# Editing a minibinder against a DUF4158 domain-containing protein

The target was a DUF4158 domain-containing protein from Bacillaceae.

Target sequence: MPDELKLIQTKRGDTKLGFAVLFKFFQCEARFPYHKNEIPKSLIHYLAKQLFGNSDVFEQYNWTGRTISYHRTEIRNYFGFREVVNKL

Starting binder sequence: EENEIINPNRHSRWVPVTVNGREYQYKVAPEKDGELQLAIKDAKTGNFVRLKTDVSELLRRVAKHEVTARELREVVIRELQ

Here is the predicted structure of the unmutated complex.
């Protein structure tokens, strides 16, 4: 629990909530969401409150960029999941 | 039931198991692009259990609908012992 909070707190302002949402979703489901709309709004609101922020900041998180890709990798590594390589 | 073939698209619920008096939950979870992972959690703490063995061949067989619920449970039990 303290290590989880430390990792989330290393993220910069407008990405912190998005990272926390991905982190908690993965913790619950053992996968990342396939679509932004799959994420319960109650989870977003709860985490925004815990981070002393506004849940509207979540809409600023880029779901198609390098940042989310790095965040997914960090979360997998944190929980000890190995990256699966798809070979053609 | 236990002879049922695991289909990750239909078997997305956490399955309980008790090993050496400790409660766990497991499932095969599909990730992006259809890749599968075996996830095991301590039921009380919610912490994931790191796998000790390589499960790639098992997961390939799950993807081909070749693995029963019994076989998956047996693999999980061995991993937790």
């Amino acid at each position: 629990m303290p290590d989880e909070l430390k990792l989330i707190q290393t993220k910069r302002g407008d990405t912190k909530l998005g990272f926390a949402v991905l982190f908690k979703f993965f913790q619950c489901e053992a996968r990342f969401p396939y679509h932004k709309n799959e994420i319960p709004k109650s989870l977003i609101h709860y985490l925004a409150k815990q981070l002393f922020g506004n849940s509207d900041v979540f809409e600023q998180y880029n779901w198609t960029g390098r940042t989310i890709s790095y965040h997914r990798t960090e979360i997998r590594n944190y929980f000890g999941f190995r990256e699966v390589v798809n070979k053609l | 039931e236990e002879n049922e073939i695991i289909n990750p698209n239909r078997h997305s619920r956490w399955v309980p198991v008790t090993v050496n008096g400790r409660e766990y939950q497991y499932k095969v979870a599909p990730e992006k692009d259809g890749e599968l992972q075996l996830a095991i959690k301590d039921a009380k703490t919610g912490n994931f259990v790191r796998l000790k063995t390589d499960v790639s061949e098992l997961l390939r067989r799950v993807a081909k609908h070749e693995v029963t619920a019994r076989e998956l449970r047996e693999v999980v039990i061995r991993e937790l012992q």

All structures and binding effects below were predicted by a model, so experiments might show something different.

## The binder's N-terminus and the contact with target Glu29

The first candidate put glutamine in place of Glu1, a binder loop residue with no lasting contact to the target. It ranked about level with the starting design, which remained the reference, meaning the best design so far and the base for the next edit. Gln1 made no steady contact either, so the charge at this end probably mattered little.

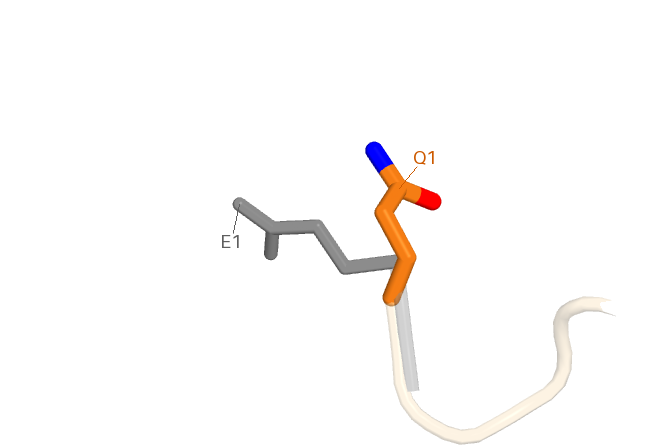
Glutamine (orange) in place of binder Glu1 (gray), with no target residue (blue in the close-ups) near enough to be drawn. These views use one predicted model apiece and draw its polar contacts as dashes; the discussion ignores those that don't recur across predictions.

Next came glutamate in place of Lys27, on the binder's second strand. The lysine formed a salt bridge with target Glu29 and a hydrogen bond to its backbone. Predicted binding was far weaker, and the edit was dropped. The model could not place this binder reliably. A likely reason was that glutamate could not donate the hydrogen bond and would also repel target Glu29.

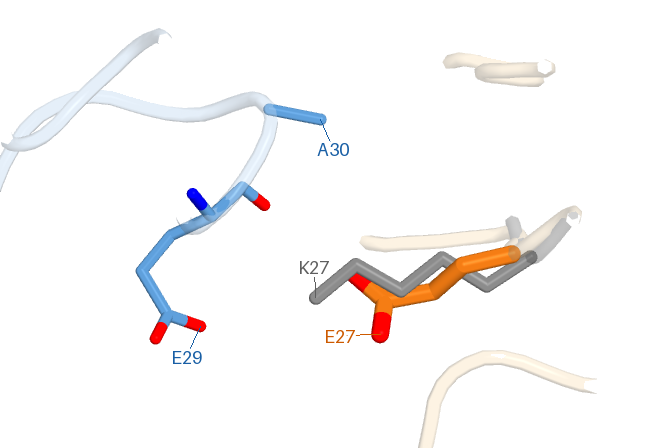
Glutamate in place of binder Lys27, overlaid on the reference pose beside target Glu29 and Ala30.

Another candidate combined arginine in place of Lys27, the partner of target Glu29, with asparagine in place of Thr18, a first-strand binder residue without a steady contact. It ranked lower and was set aside, with no dependable binding arrangement. Arginine kept the charge, but its larger, flat tip may have suited the site less well. The other edit could also have been responsible.

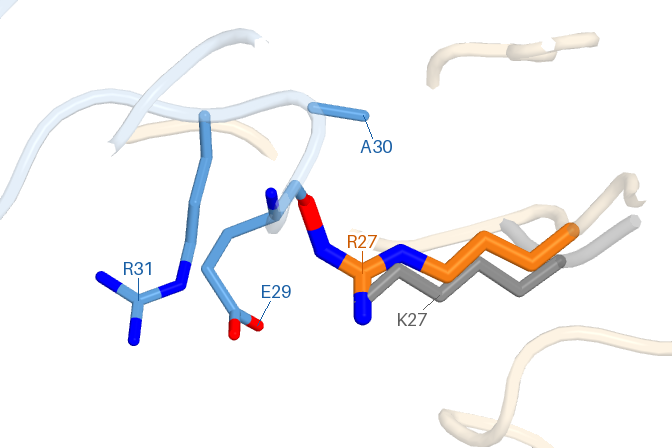
Arginine in place of binder Lys27, with target Glu29, Ala30 and Arg31.

## The target surface around Phe81 and Tyr34

Tyrosine was then tried in place of Phe48, a binder loop residue whose ring lay against target Phe26, Gln27, Ala30, Phe79 and Phe81. The edit was predicted to be harmless but brought no gain, so the reference kept phenylalanine. Tyr48 retained most of the packing and hydrogen-bonded to the backbone of target Phe26, Gln27 and Ala30. Those bonds may have only repaid the cost of taking a hydroxyl out of water.

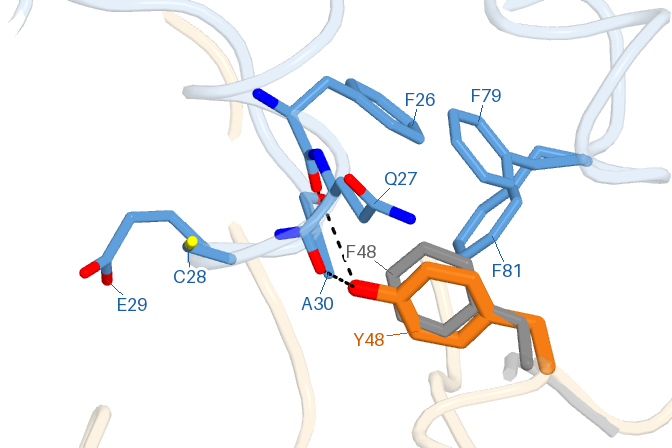
Tyrosine in place of binder Phe48, among target Phe26, Gln27, Ala30, Phe79 and Phe81.

On the binder's third strand, arginine went in place of Gln37, which rested against target Phe81. Predicted binding was weaker, and the reference stood. The modelled placement was too uncertain to show why, though a longer, positive side chain may have been hard to accommodate near target Arg76 in this version of the binder.

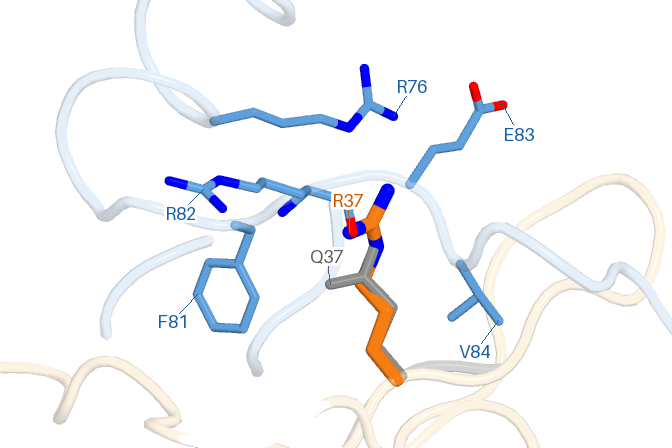
Arginine in place of binder Gln37, near target Arg76, Phe81 and Arg82.

The next candidate had valine in place of Pro30 on the second strand and serine in place of Glu35 on the third. The proline's backbone hydrogen-bonded to target Tyr34, and the glutamate lay against target Val84. This pair ranked far higher and became the reference.

Val30 kept the backbone bond, while Ser35 only brushed target Val84, Asn86 and Lys87. Between them, binder Glu31 gained packing against target Arg31, and binder Lys32 settled against target Tyr34 and bonded to its backbone. Removing a rigid proline, a negative charge or both may have let this hairpin fit better, but the comparison did not separate the edits.

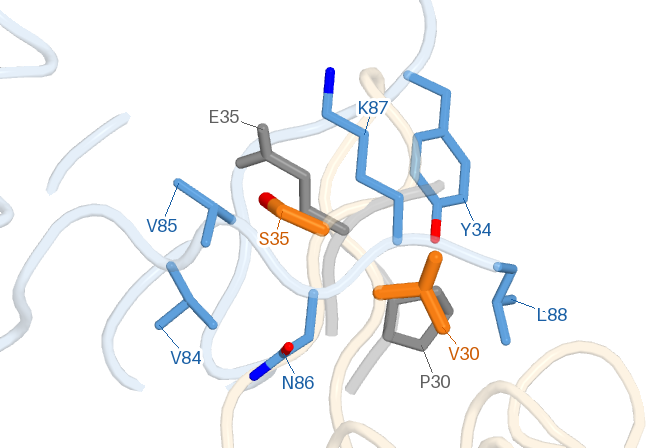
Valine in place of binder Pro30 and serine in place of Glu35, with target Tyr34 and the stretch from Val84 to Leu88.

Two binder loop edits followed: aspartate in place of Asn9, which grazed target Leu88, and isoleucine in place of Asp33, which sat near the similarly charged target Glu83. Together they were predicted to be very harmful, and neither was kept. Neither new residue held a contact. Binder Lys32 lost its hold on target Tyr34, and binder Glu31 shifted its packing from target Arg31 to Phe32. Isoleucine often suits turns poorly, so it may have distorted the hairpin, although Asp9 could have contributed.

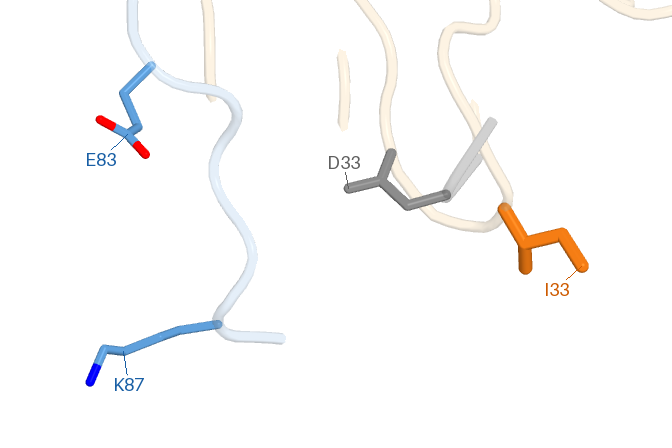
Isoleucine in place of binder Asp33, with target Glu83 and Lys87.

Methionine was put in place of Phe48, the binder ring that sat against the target's cluster of Phe26, Phe79 and Phe81. The candidate ranked lower and was discarded. Met48 reached most of the same residues but missed target Phe26, which binder Gln37 now touched. Binder Lys41 lost its bond to the target Gln27 backbone, and binder Ala63 left target Leu88. A flexible chain probably filled this site less well than a flat ring.

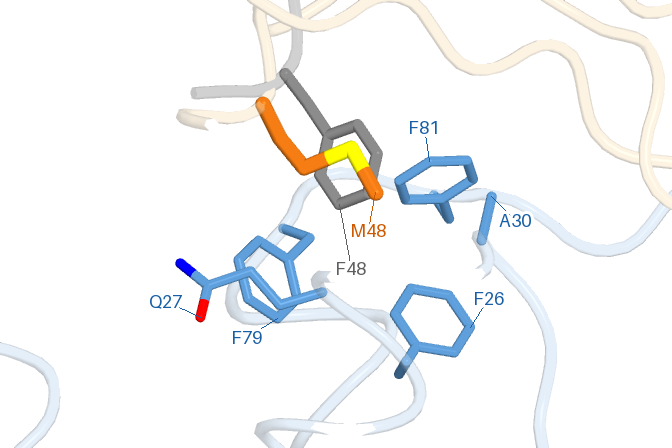
Methionine in place of binder Phe48, with target Phe26, Gln27, Ala30, Phe79 and Phe81.

Tryptophan in place of Phe48, at the same aromatic patch, came together with glutamate in place of Ala39, a third-strand binder residue touching target Phe81. Predicted binding was much weaker, so the reference was unchanged. No trustworthy complex emerged. The larger ring may have crowded the patch, or the glutamate may have forced a charge against a nonpolar surface.

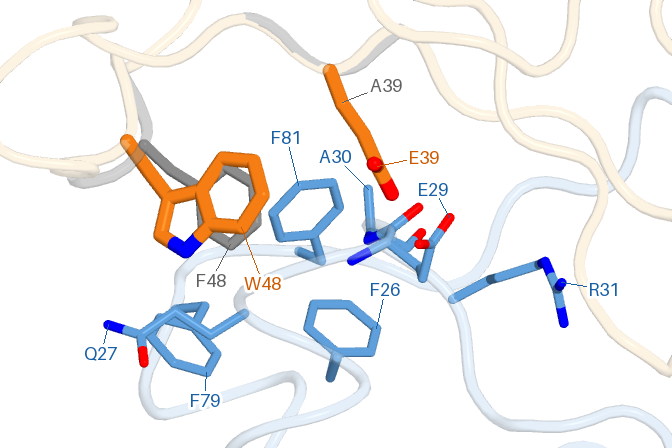
Tryptophan in place of binder Phe48 and glutamate in place of Ala39, overlaid on the reference pose near target Phe26, Ala30, Phe79 and Phe81.

Arginine in place of Gln37 was tried again, now in a binder carrying Val30 and Ser35. Here the glutamine touched target Phe81 and bonded to the backbone of target Arg82. The edit was predicted to be helpful and joined the reference.

Arg37 lay against target Phe26 and Phe81 and hydrogen-bonded to the target Ala30 backbone. This apparently outweighed its closeness to the positive target Arg76, the loss of binder Glu31's salt bridge to that residue, and the loss of binder Ala63's contact with target Leu88. Since the same edit had ranked lower before, the hairpin edits probably allowed the arginine to reach a better position.

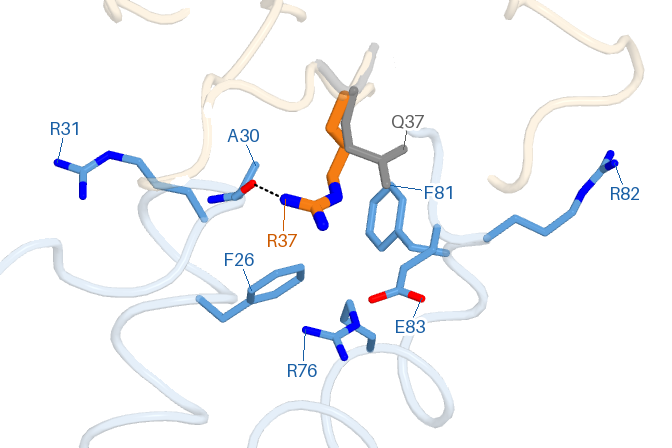
Arginine in place of binder Gln37, with target Phe26, Ala30, Arg76 and Phe81.

The following candidate had glutamate in place of Ser35, which skimmed target Val84, and glutamine in place of Arg37, which contacted target Phe26, Ala30 and Phe81. It ranked far lower, so Ser35 and Arg37 stayed.

Glu35 hardly reached target Val84, and Gln37 touched only target Phe81. Binder Glu31 and Lys41 lost bonds to the backbone of target Phe32 and Gln27, respectively, and binder Lys32 no longer rested on target Tyr34. The drop seemed larger than the earlier gain from Arg37, suggesting that Ser35 also mattered.

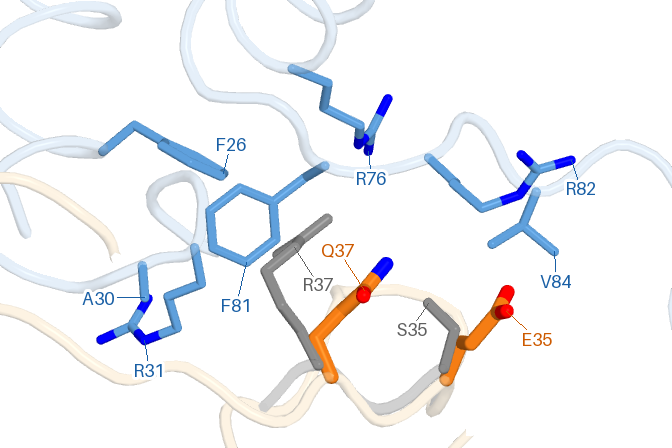
Glutamate in place of binder Ser35 and glutamine in place of Arg37, with target Phe26, Ala30, Phe81 and Val84.

Isoleucine then went in place of Phe48, whose ring still covered the target's aromatic patch along with target Gln27 and Ala30. The model predicted far weaker binding, and the edit was rejected. With no reliable placement, its contacts were unknown, but a short, branched side chain probably could not span the patch. Hydrophobicity alone did not seem sufficient here.

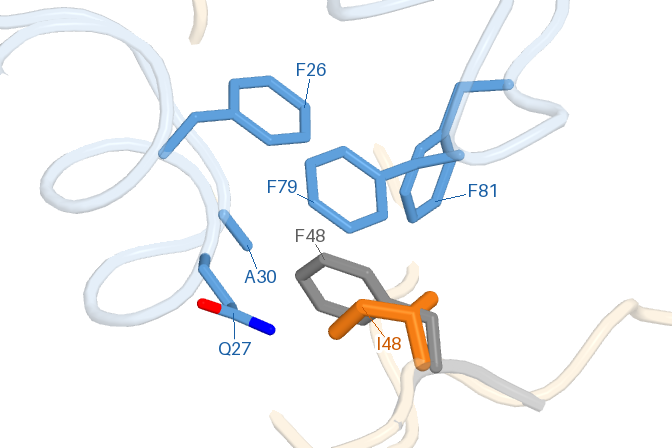
Isoleucine in place of binder Phe48, overlaid on the reference pose with target Phe26, Gln27, Ala30, Phe79 and Phe81.

## The rim of the interface and the surrounding loops

On the binder's third strand, arginine was put in place of Lys41, which hydrogen-bonded to the backbone of target Gln27 and Cys28. Predicted binding was essentially unchanged, and lysine stayed. Arg41 kept only the bond to target Cys28, and binder Trp14 lost its packing against target Glu29. Either long, positive hydrogen-bond donor seemed adequate.

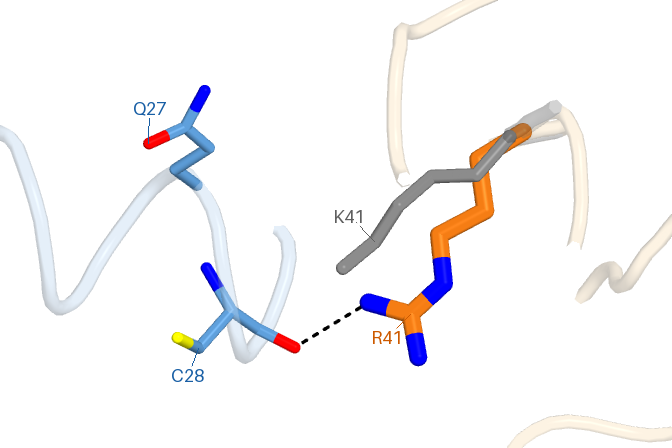
Arginine in place of binder Lys41, beside target Gln27 and Cys28.

Leucine in place of Ser56 altered a position in the binder's first helix that had no steady target contact. This was predicted to be very harmful and was not carried forward. Leu56 made only glancing contact with target Val84, and binder Lys41 lost its bond to target Cys28. These small changes did not explain so large a drop.

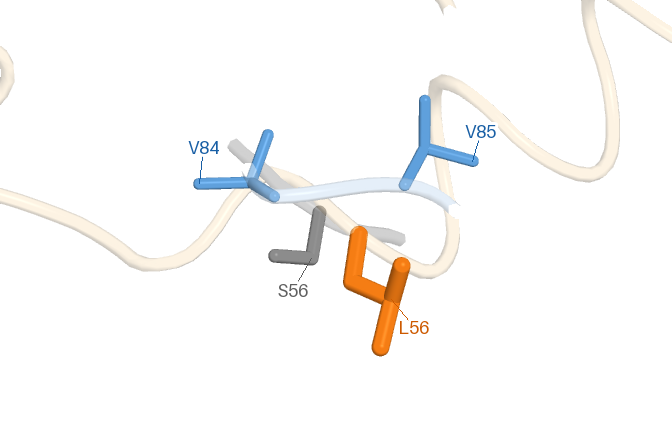
Leucine in place of binder Ser56, near target Val84 and Val85.

Phenylalanine went in place of Gly46, a binder loop residue just within reach of target Gln27. The candidate ranked about the same, leaving the reference as it was. The new ring found no steady partner, which probably explained its lack of benefit, although the backbone of binder Asp33 gained a bond to target Lys87.

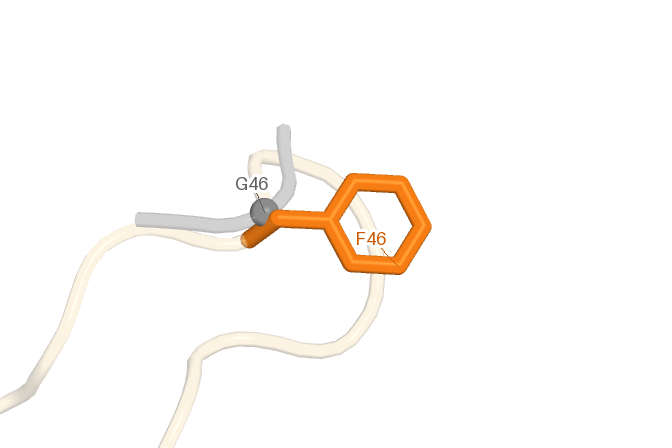
Phenylalanine in place of binder Gly46, with no target residue close enough to show.

Threonine was tried in place of Asn9, a binder loop residue that had no persistent target contact in this reference. Predicted binding was stronger, and the candidate became the reference. Thr9 had no steady contact itself, but neighbouring Arg10 now lay against target Tyr34 and bonded through its backbone to target Arg31. The backbone of binder Glu31 also gained a bond to target Tyr34. The benefit was probably indirect, with threonine favoring a loop shape that brought Arg10 to the target.

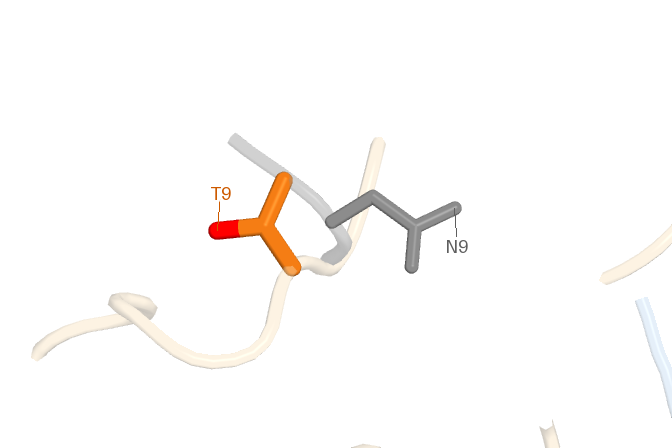
Threonine in place of binder Asn9, with no target residue near enough to appear.

Proline in place of Val55 was paired with lysine in place of His65, both at binder loop positions without steady target contacts. The pair was predicted to be neutral and was not adopted. Pro55 made no lasting contact and Lys65 only grazed target Leu88, so both probably lay too far out to matter much.

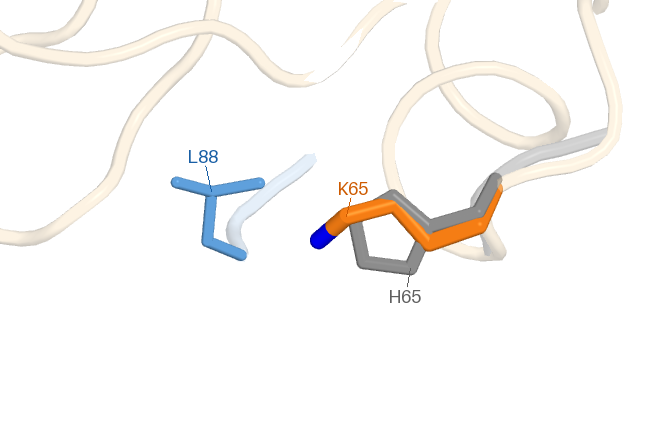
Lysine in place of binder His65, near target Leu88.

## The interface as a whole

The best design carried threonine in place of Asn9, valine in place of Pro30, serine in place of Glu35 and arginine in place of Gln37. It ranked far higher than the starting design, and its interface was predicted with confidence.

Final binder sequence: EENEIINPTRHSRWVPVTVNGREYQYKVAVEKDGSLRLAIKDAKTGNFVRLKTDVSELLRRVAKHEVTARELREVVIRELQ

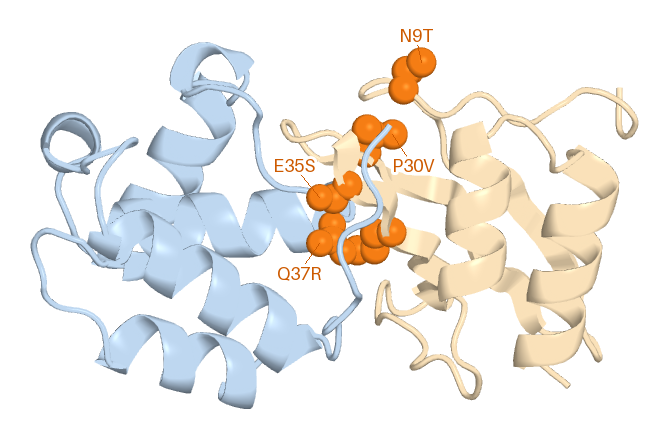
The whole final complex, with the target pale blue, the binder pale orange and the side chains that differ from the start as orange spheres.

The predictions favored a binder that covered target Phe26, Phe79 and Phe81 with phenylalanine or tyrosine at position 48. Arginine at binder position 37 added to that coverage, but helped only once Val30 and Ser35 were present. Along target Gln27 to Glu29, they favored hydrogen-bond donors facing the backbone: binder Lys27, which also paired with the charge of target Glu29, and lysine or arginine at 41. Binder Trp14 bonded there too but was never varied.

They also favored Thr9 and the Val30 and Ser35 pair, which appeared to help binder Arg10, Glu31 and Lys32 meet target Arg31 and Tyr34. In the final model, binder Gly34 and Leu36 paired backbone to backbone with target Leu88 and Asn86, respectively.

The predictions argued against a negative charge at binder position 27, methionine or isoleucine at 48, and leucine at 56. Binder Asn18 with Arg27, Asp9 with Ile33, Glu39 with Trp48, and a return to Glu35 with Gln37 were each disfavored as pairs.